# Interface mutations in a nanobody designed against a bacterial DUF3850 domain-containing protein

The target, a bacterial DUF3850 domain-containing protein or one domain of it, had the sequence: MKVVKKKILPEYFRVVRARKKNFEIRVDEDNVQVGDLLILEEWDGFYTGNSVRRHVKYVLRDAPSLGLKPGYCIISW

The starting binder, a nanobody (VHH) of 126 residues, had the sequence: QVQLQESGGGLVQAGGSLRLSCAASERTLSIYAMGWFRQGPGKEREFAAAIRWSNGRTYYADSVKGRFTISRDNDKNTVYLQMNSLKPDDTAVYYCAAQKYANFIALDDANGYDYWGQGTQVTVSS

This is the structural model for those sequences.
């Protein structure tokens, strides 16, 4: 299990914290895996000090036929 | 395909000012954000400033905060960078970038931008 930290804009932070948005689409630069801990840190040009922690349940990769840009992944929890 | 055209670069003495502009080729193009990145001699490309299109919120790298001002023309998909109190360390090729497609990537991250200009040279002499 690794810990992966990523910046998140306030408008998306709000809906993730509310458990209405349970996924992220990101460049696949951290090799995120099922079981990893994702920490989304609210950032509005500076870190606000707010964050959420989510255990990764599913990752979609290599799906250009579904419209997923090559080199990106969808991370869900 | 969207093309971005930068202008306003050049040679300026330390302490001076320059105004960069960047226009998108498609006037009716929906833009989520536009920004400026720069690459100095022997350095990696770094974020300078960005503006979010929906609300006009601005974002600055710490190295330029207080000296650079980003602004926009809503009607023309055009962004400007007013650069004041220029230093030799500001010497770089300045690249305009646009986020056409929604994503979740922070505005200081180059990966969030879909279109890039060819760059304009800014040289600040001591």
């Amino acid at each position: 299990m690794k810990v992966v930290k990523k910046k998140i804009l306030p408008e998306y932070f709000r809906v993730v914290r509310a458990r209405k948005k349970n996924f992220e689409i990101r460049v696949d630069e951290d090799n995120v895996q099922v079981g990893d801990l994702l920490i989304l840190e609210e950032w509005d040009g500076f870190y606000t000090g707010n964050s959420v922690r989510r255990h990764v349940k599913y990752v979609l990769r290599d799906a250009p036929s579904l419209g997923l840009k090559p080199g990106y992944c969808i991370i869900s929890w | 395909q969207v093309q971005l055209q930068e202008s306003g670069g050049g040679l300026v003495q330390a302490g001076g000012s320059l105004r960069l502009s960047c226009a998108a080729s498609e006037r009716t193009l929906s833009i989520y954000a536009m920004g400026w990145f720069r690459q100095g001699p022997g350095k990696e490309r770094e974020f300078a400033a960005a503006i979010r299109w929906s609300n006009g919120r601005t974002y600055y790298a710490d190295s330029v905060k207080g000296r650079f001002t980003i602004s926009r023309d809503n009607d023309k998909n055009t962004v400007y960078l007013q650069m004041n109190s220029l230093k030799p360390d500001d010497t770089a090729v300045y690249y305009c970038a646009a986020q056409k497609y929604a994503n979740f990537i922070a505005l200081d991250d180059a990966n969030g931008y879909d279109y890039w200009g060819q760059g304009t040279q800014v040289t600040v002499s001591s």

Residues are numbered sequentially along each chain, without an antibody numbering scheme. Every structure and effect on binding described here was computed, and none was measured.

The binder met the site through CDR2 and CDR3. Its Phe104 lay against target Tyr12, Lys21 and the strand residues Phe23, Glu24 and Ile25, while its Tyr59, Ala106 and Asp108 gathered around Trp43 in a target loop. Salt bridges joined binder Arg52, Arg57 and Asp108 to target Glu11, Asp44 and Lys7, respectively. Binder Asn111 touched target Val27 and made a backbone hydrogen bond with target Tyr72, and binder Asp109 sat near the like charge of target Glu29.

Each trial was built on and compared with the parent sequence, meaning the best design up to that point.

## Trial 1: Tyr101→Glu

Binder Tyr101, a CDR3 residue without persistent target contact, was changed to glutamate. The variant ranked far worse and could not be placed reliably on the target. The contacts offered no explanation, although the ring may have supported the shape of CDR3.

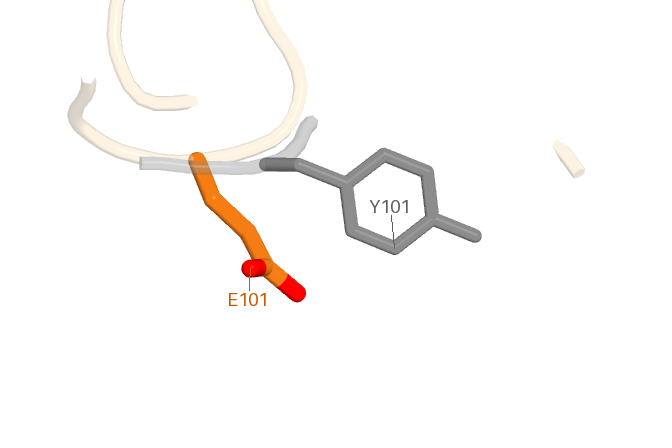
Tyr101→Glu is shown with the old side chain gray and the new one orange; target residues, blue in close-ups, are too distant to appear. Dashes in these pictures mark polar contacts in a single prediction; the discussion ignores those that don't recur across predictions.

## Trial 2: Ala106→Asp

Aspartate replaced binder Ala106, which rested against target Lys7 and Trp43. Predicted binding was much weaker, and no dependable binding mode emerged. Despite the nearby lysine, a carboxylate was probably too large or too costly to desolvate where a methyl group had met the tryptophan.

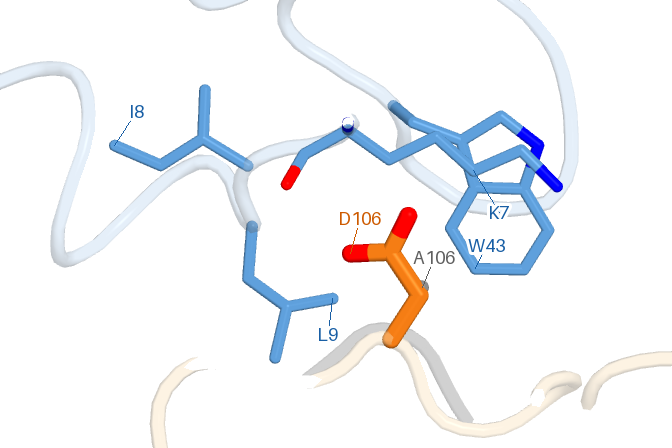
Ala106→Asp is overlaid on the parent pose, with target Lys7, Ile8, Leu9 and Trp43.

## Trial 3: Arg52→Gly, Tyr59→Phe and Asp108→Asn

Three binder residues changed together. Arg52 had paired with target Glu11, Tyr59 had covered target Trp43 to Gly45 and hydrogen-bonded to Asp44, and Asp108 had paired with target Lys7 while touching Trp43. The modelled interface deteriorated sharply, leaving the new contacts uncertain. The removal of two charges and a hydroxyl plausibly cost polar interactions, but this trial could not apportion the loss.

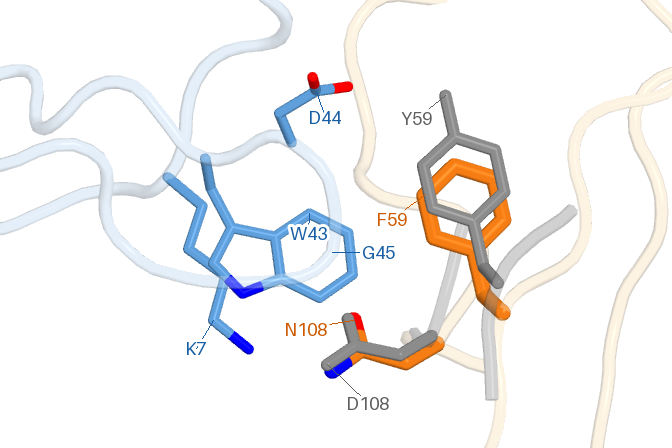
Tyr59→Phe and Asp108→Asn are shown with target Lys7, Trp43, Asp44 and Gly45.

## Trial 4: Tyr59→Asp

In CDR2, binder Tyr59, which lay along target Trp43, Asp44 and Gly45, became aspartate. By the model, this variant was far less likely to bind, and its orientation was unresolved. Aspartate lacks the ring's packing surface and may also have been repelled by target Asp44.

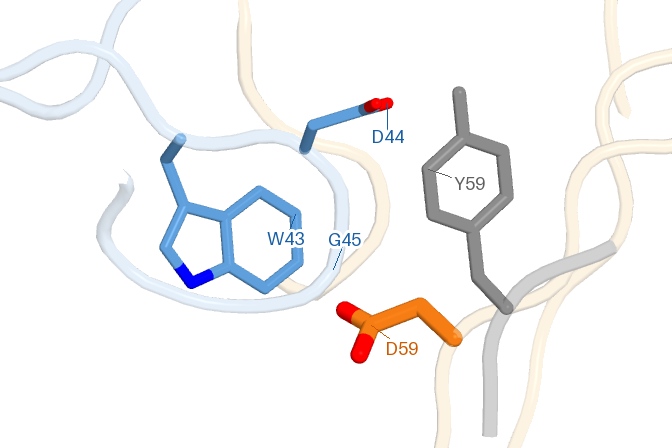
Tyr59→Asp appears beside target Trp43, Asp44 and Gly45.

## Trial 5: Phe104→Trp

Binder Phe104, seated against target Tyr12, Lys21, Phe23, Glu24 and Ile25, was enlarged to tryptophan. The design ranked far below the parent sequence. No convincing complex was predicted, perhaps because the fused rings exceeded the space available to a phenyl group.

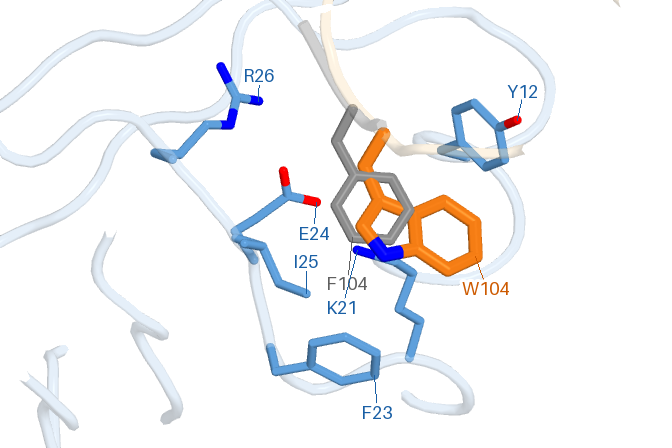
Phe104→Trp is shown among target Tyr12, Lys21 and Phe23 to Arg26.

## Trial 6: Ile31→Thr

Threonine replaced binder Ile31, a CDR1 residue that made no consistent contact with the target. Predicted binding weakened greatly, and the binder's position became uncertain. No direct contact accounted for this, though the more polar side chain may have disturbed packing among the binder's loops.

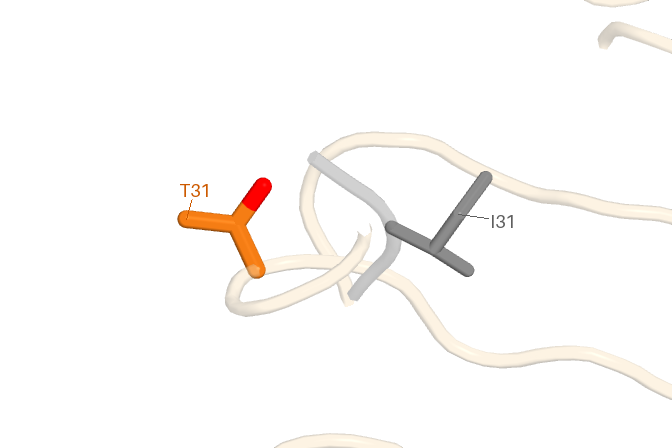
Ile31→Thr is overlaid on the parent pose, with no target residue near enough to draw.

## Trial 7: Arg57→Lys

Binder Arg57 in CDR2, which leaned on target Asp44 and formed a salt bridge with it, was exchanged for lysine. The modelled interface improved, and Lys57 was carried forward. Lysine kept both the packing and the salt bridge, so the contacts did not explain the gain. Its smaller charged group may have fitted more easily beside the target loop.

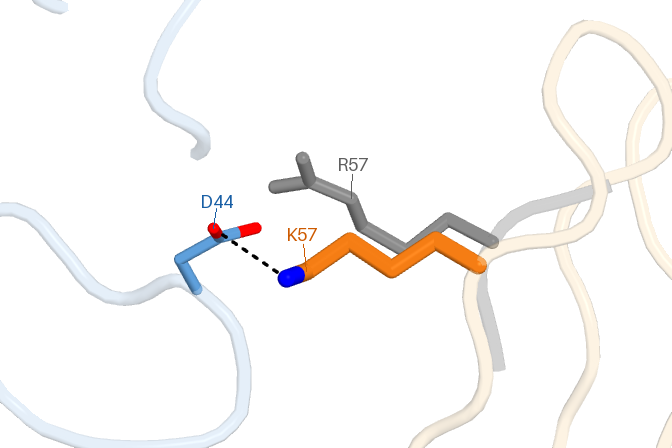
Arg57→Lys appears next to target Asp44.

## Trial 8: Tyr59→Phe

This mutation removed only the hydroxyl of binder Tyr59, the residue that covered target Trp43 to Gly45 and hydrogen-bonded to Asp44. The variant ranked far worse. Phenylalanine still lay against the same residues, but the hydrogen bond disappeared, as did the salt bridge from binder Arg52 to target Glu11. The hydroxyl may therefore have helped to align CDR2 as a whole.

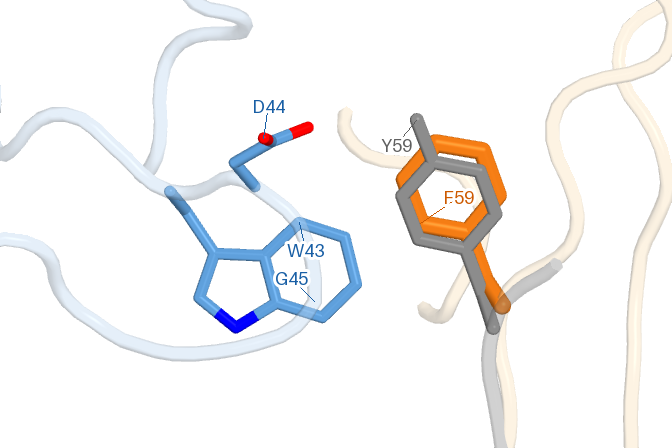
Tyr59→Phe is shown with target Trp43, Asp44 and Gly45.

## Trial 9: Asp108→Phe

Binder Asp108 in CDR3, which paired with target Lys7 and touched Trp43, became phenylalanine. The modelled interface deteriorated severely, with no well-defined arrangement of the two proteins. A ring could in principle pack against tryptophan, but that apparently did not compensate for the missing charge.

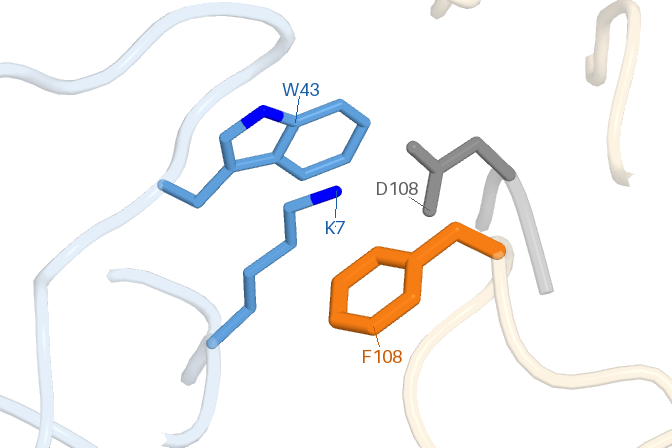
Asp108→Phe appears with target Lys7 and Trp43.

## Trial 10: Asn103→Ser

Serine replaced binder Asn103, a CDR3 residue that only grazed target Tyr12. Predicted binding was essentially unchanged, and the parent sequence was retained. Serine made the same marginal contact, suggesting that either small polar residue could serve at this edge of the site.

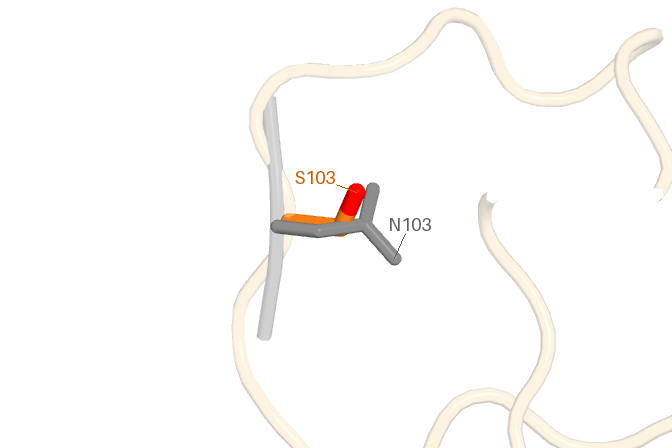
Asn103→Ser is shown with no target residue close enough to draw.

## Trial 11: Phe104→Trp

Tryptophan was again substituted for binder Phe104, now with Lys57 present. The phenyl ring had still occupied the surface formed by target Tyr12, Lys21 and Phe23 to Ile25. The model judged the variant much less likely to bind and gave it no reliable placement. The repeated result supported a local problem with the size or shape of the indole.

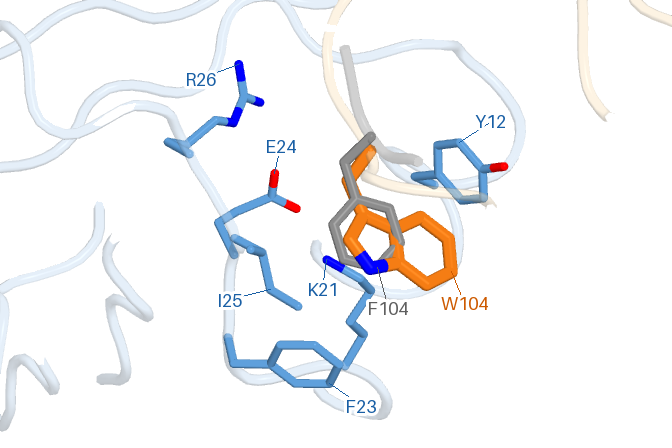
Phe104→Trp appears with target Tyr12, Lys21 and Phe23 to Arg26.

## Trial 12: Asp108→Tyr

Tyrosine took the place of binder Asp108, the partner of target Lys7 and neighbour of Trp43. Predicted binding was far weaker, and new contacts could not be assigned. Although tyrosine can form hydrogen bonds, its bulky, neutral side chain was probably a poor substitute for a compact anion.

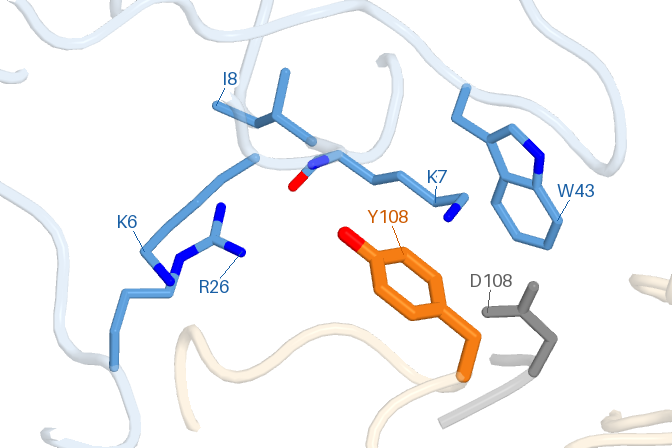
Asp108→Tyr is shown with target Lys6, Lys7, Ile8, Arg26 and Trp43.

## Trial 13: Tyr59→Asn

Binder Tyr59, which spanned target Trp43 to Gly45 and hydrogen-bonded to Asp44, was changed to asparagine. The design ranked much worse and lacked a trustworthy bound structure. The amide can donate a hydrogen bond, but it probably had neither the reach nor the broad face of tyrosine. Because asparagine is neutral, repulsion was unlikely to be the whole explanation for the earlier aspartate result.

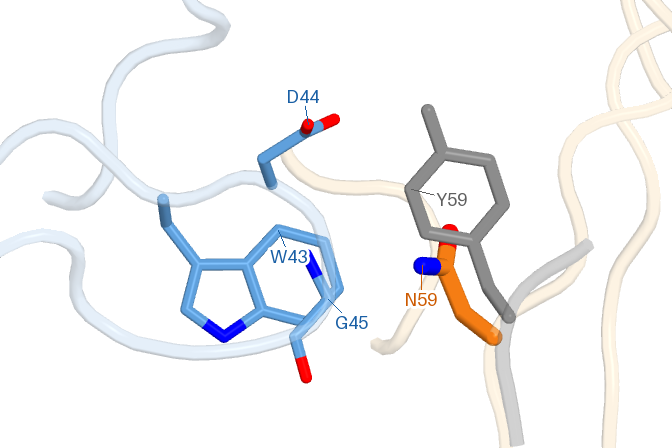
Tyr59→Asn appears beside target Trp43, Asp44 and Gly45.

## Trial 14: Tyr59→Phe, Asp108→Gln and Asn111→Asp

These mutations altered binder Tyr59 on the target's Trp43 to Gly45 loop, binder Asp108 beside target Lys7 and Trp43, and binder Asn111 against target Val27. The modelled interface deteriorated greatly, and its geometry was left in doubt. Tyr59→Phe alone had already caused a large loss, so the effects of neutralising position 108 and adding a charge at 111 could not be separated out.

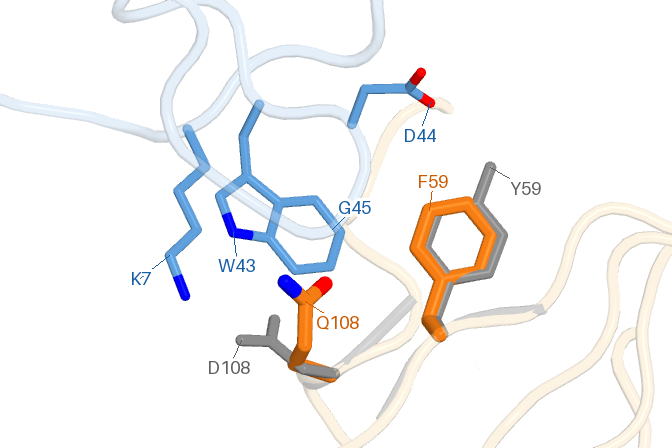
Tyr59→Phe and Asp108→Gln are overlaid on the parent pose, with target Lys7, Trp43, Asp44 and Gly45.

## Trial 15: Asp108→Glu

Glutamate lengthened binder Asp108 by one methylene while keeping the charge that had paired with target Lys7 next to Trp43. By the model, binding became far less likely, and no settled complex was found. Charge alone thus seemed insufficient, and the short reach of aspartate probably mattered as well.

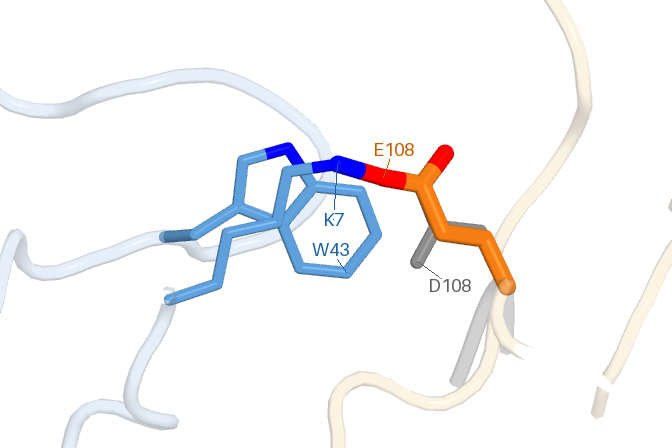
Asp108→Glu is shown with target Lys7 and Trp43.

## Trial 16: Leu107→Phe

Binder Leu107 in CDR3, which made only glancing contact with target Trp43, became phenylalanine. Predicted binding was stronger, and Phe107 joined Lys57 in the parent sequence. The ring packed against both Leu9 and Trp43 of the target. Its broader face probably covered a hydrophobic surface that leucine had scarcely reached.

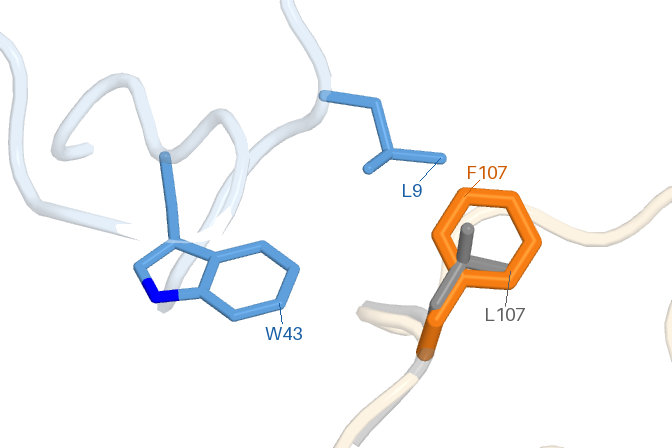
Leu107→Phe appears with target Leu9 and Trp43.

## Trial 17: Leu29→Phe, Gln99→Arg and Asn103→Ser

Binder Leu29 in CDR1 was mutated together with Gln99 and Asn103 in CDR3. The first two had no lasting target contact, and Asn103 brushed target Tyr12. The variant ranked better, and all three mutations were carried forward. Phe29 and Arg99 likewise made no persistent contact, while Ser103 lightly touched target Leu9 and Tyr12. These contacts hardly explained the gain, which may have arisen from loop conformation. Asn103→Ser had been neutral alone in an earlier parent sequence, and no single mutation could be credited.

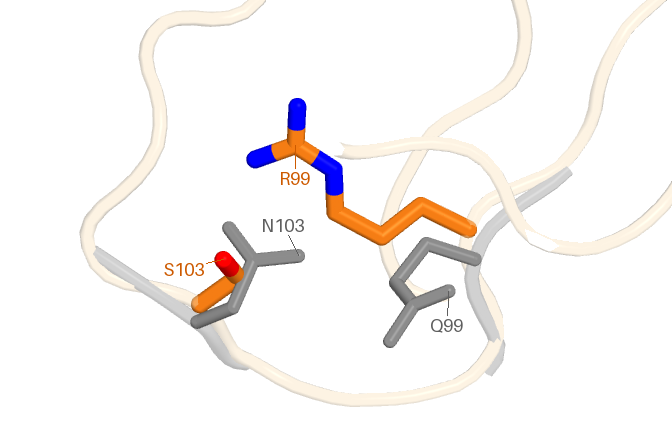
Asn103→Ser and Gln99→Arg are shown with no target residue near enough to draw.

## Trial 18: Asp108→Met

Methionine replaced binder Asp108, which still bridged to target Lys7 and rested on Trp43. Predicted binding was much weaker, and the binder could not be positioned with confidence. A flexible, nonpolar chain cannot form the salt bridge, and the result again pointed to a need for a short, negatively charged residue.

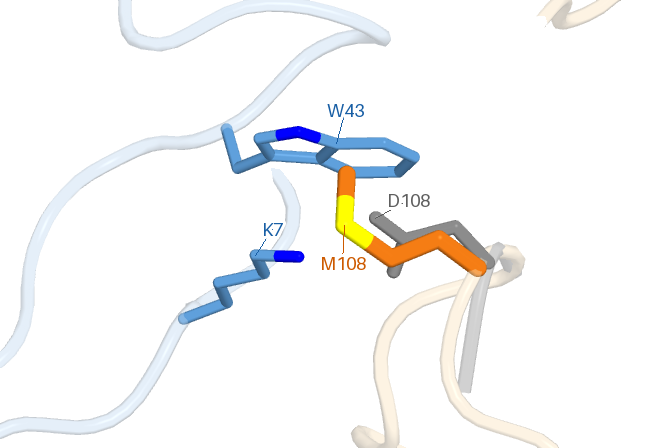
Asp108→Met is overlaid on the parent pose, with target Lys7 and Trp43.

## Trial 19: Phe104→Met

Binder Phe104, in contact with target Tyr12, Lys21 and Phe23 to Ile25, was changed to methionine. The variant ranked about level with the parent sequence and was not adopted. Methionine touched the same residues, while neighbouring binder Ile105 exchanged its contact with target Tyr72 for one with target Arg26. Taken with the tryptophan trials, this suggested that hydrophobic character and fit mattered more here than aromaticity.

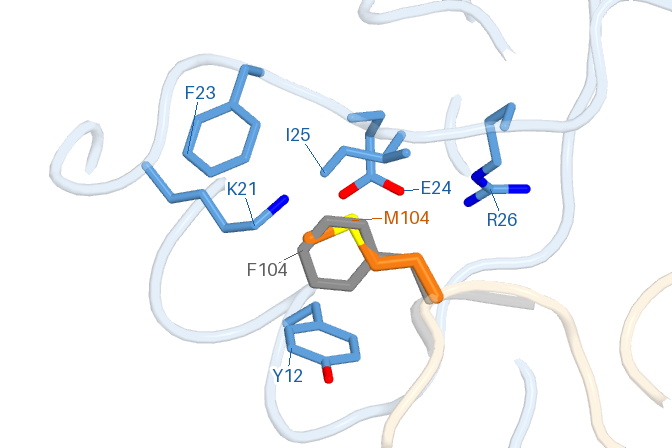
Phe104→Met is shown among target Tyr12, Lys21 and Phe23 to Arg26.

## The design carrying Leu29→Phe, Arg57→Lys, Gln99→Arg, Asn103→Ser and Leu107→Phe

The best design overall came from trial 17 and had the sequence: QVQLQESGGGLVQAGGSLRLSCAASERTFSIYAMGWFRQGPGKEREFAAAIRWSNGKTYYADSVKGRFTISRDNDKNTVYLQMNSLKPDDTAVYYCAARKYASFIAFDDANGYDYWGQGTQVTVSS

It ranked far better than the starting nanobody, and its interface was predicted with confidence. Beyond the packing added by Phe107, binder Ile105 lay against target Tyr72, binder Asn111 hydrogen-bonded to target Glu29, and binder Asp114 formed a salt bridge with target Lys69. Binder Tyr59 still covered the target loop, although its hydrogen bond to Asp44 was not evident in this structure. Binder Asp109 remained near target Glu29, a possible repulsion that no trial examined.

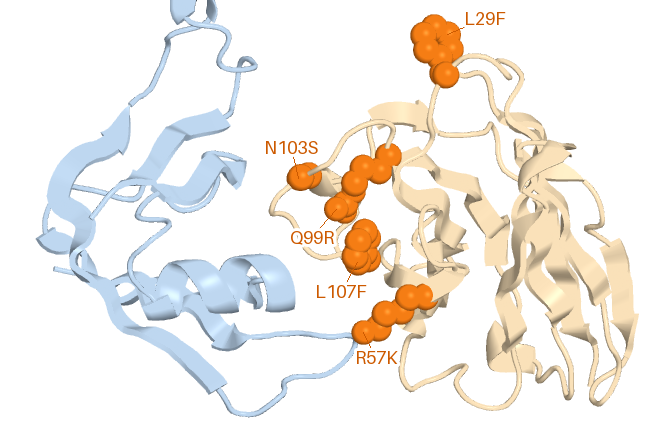
The whole final complex is shown with the target pale blue, the binder pale orange and the side chains that differ from the start as orange spheres.

## What the predictions favoured

The predictions favoured a binder that covered two largely hydrophobic areas of the target. The surface around target Tyr12, Phe23 and Ile25 suited a moderately sized nonpolar residue at binder position 104, either phenylalanine or methionine. The area around target Trp43 was best served by binder tyrosine at 59, with both ring and hydroxyl, a small alanine at 106, and phenylalanine at 107 reaching to target Leu9.

Complementary charges accompanied this packing. Target Lys7 called for aspartate at binder position 108, where no tested replacement sufficed. Target Asp44 was better matched by lysine than arginine at binder position 57, and target Glu11 paired with binder Arg52, whose contribution was never isolated.

The predictions argued against tryptophan at binder position 104, aspartate at 106, and even conservative changes to Tyr59 or Asp108. They also disfavoured Ile31→Thr and Tyr101→Glu, indicating that binder loop residues without steady target contacts could still matter greatly to predicted binding.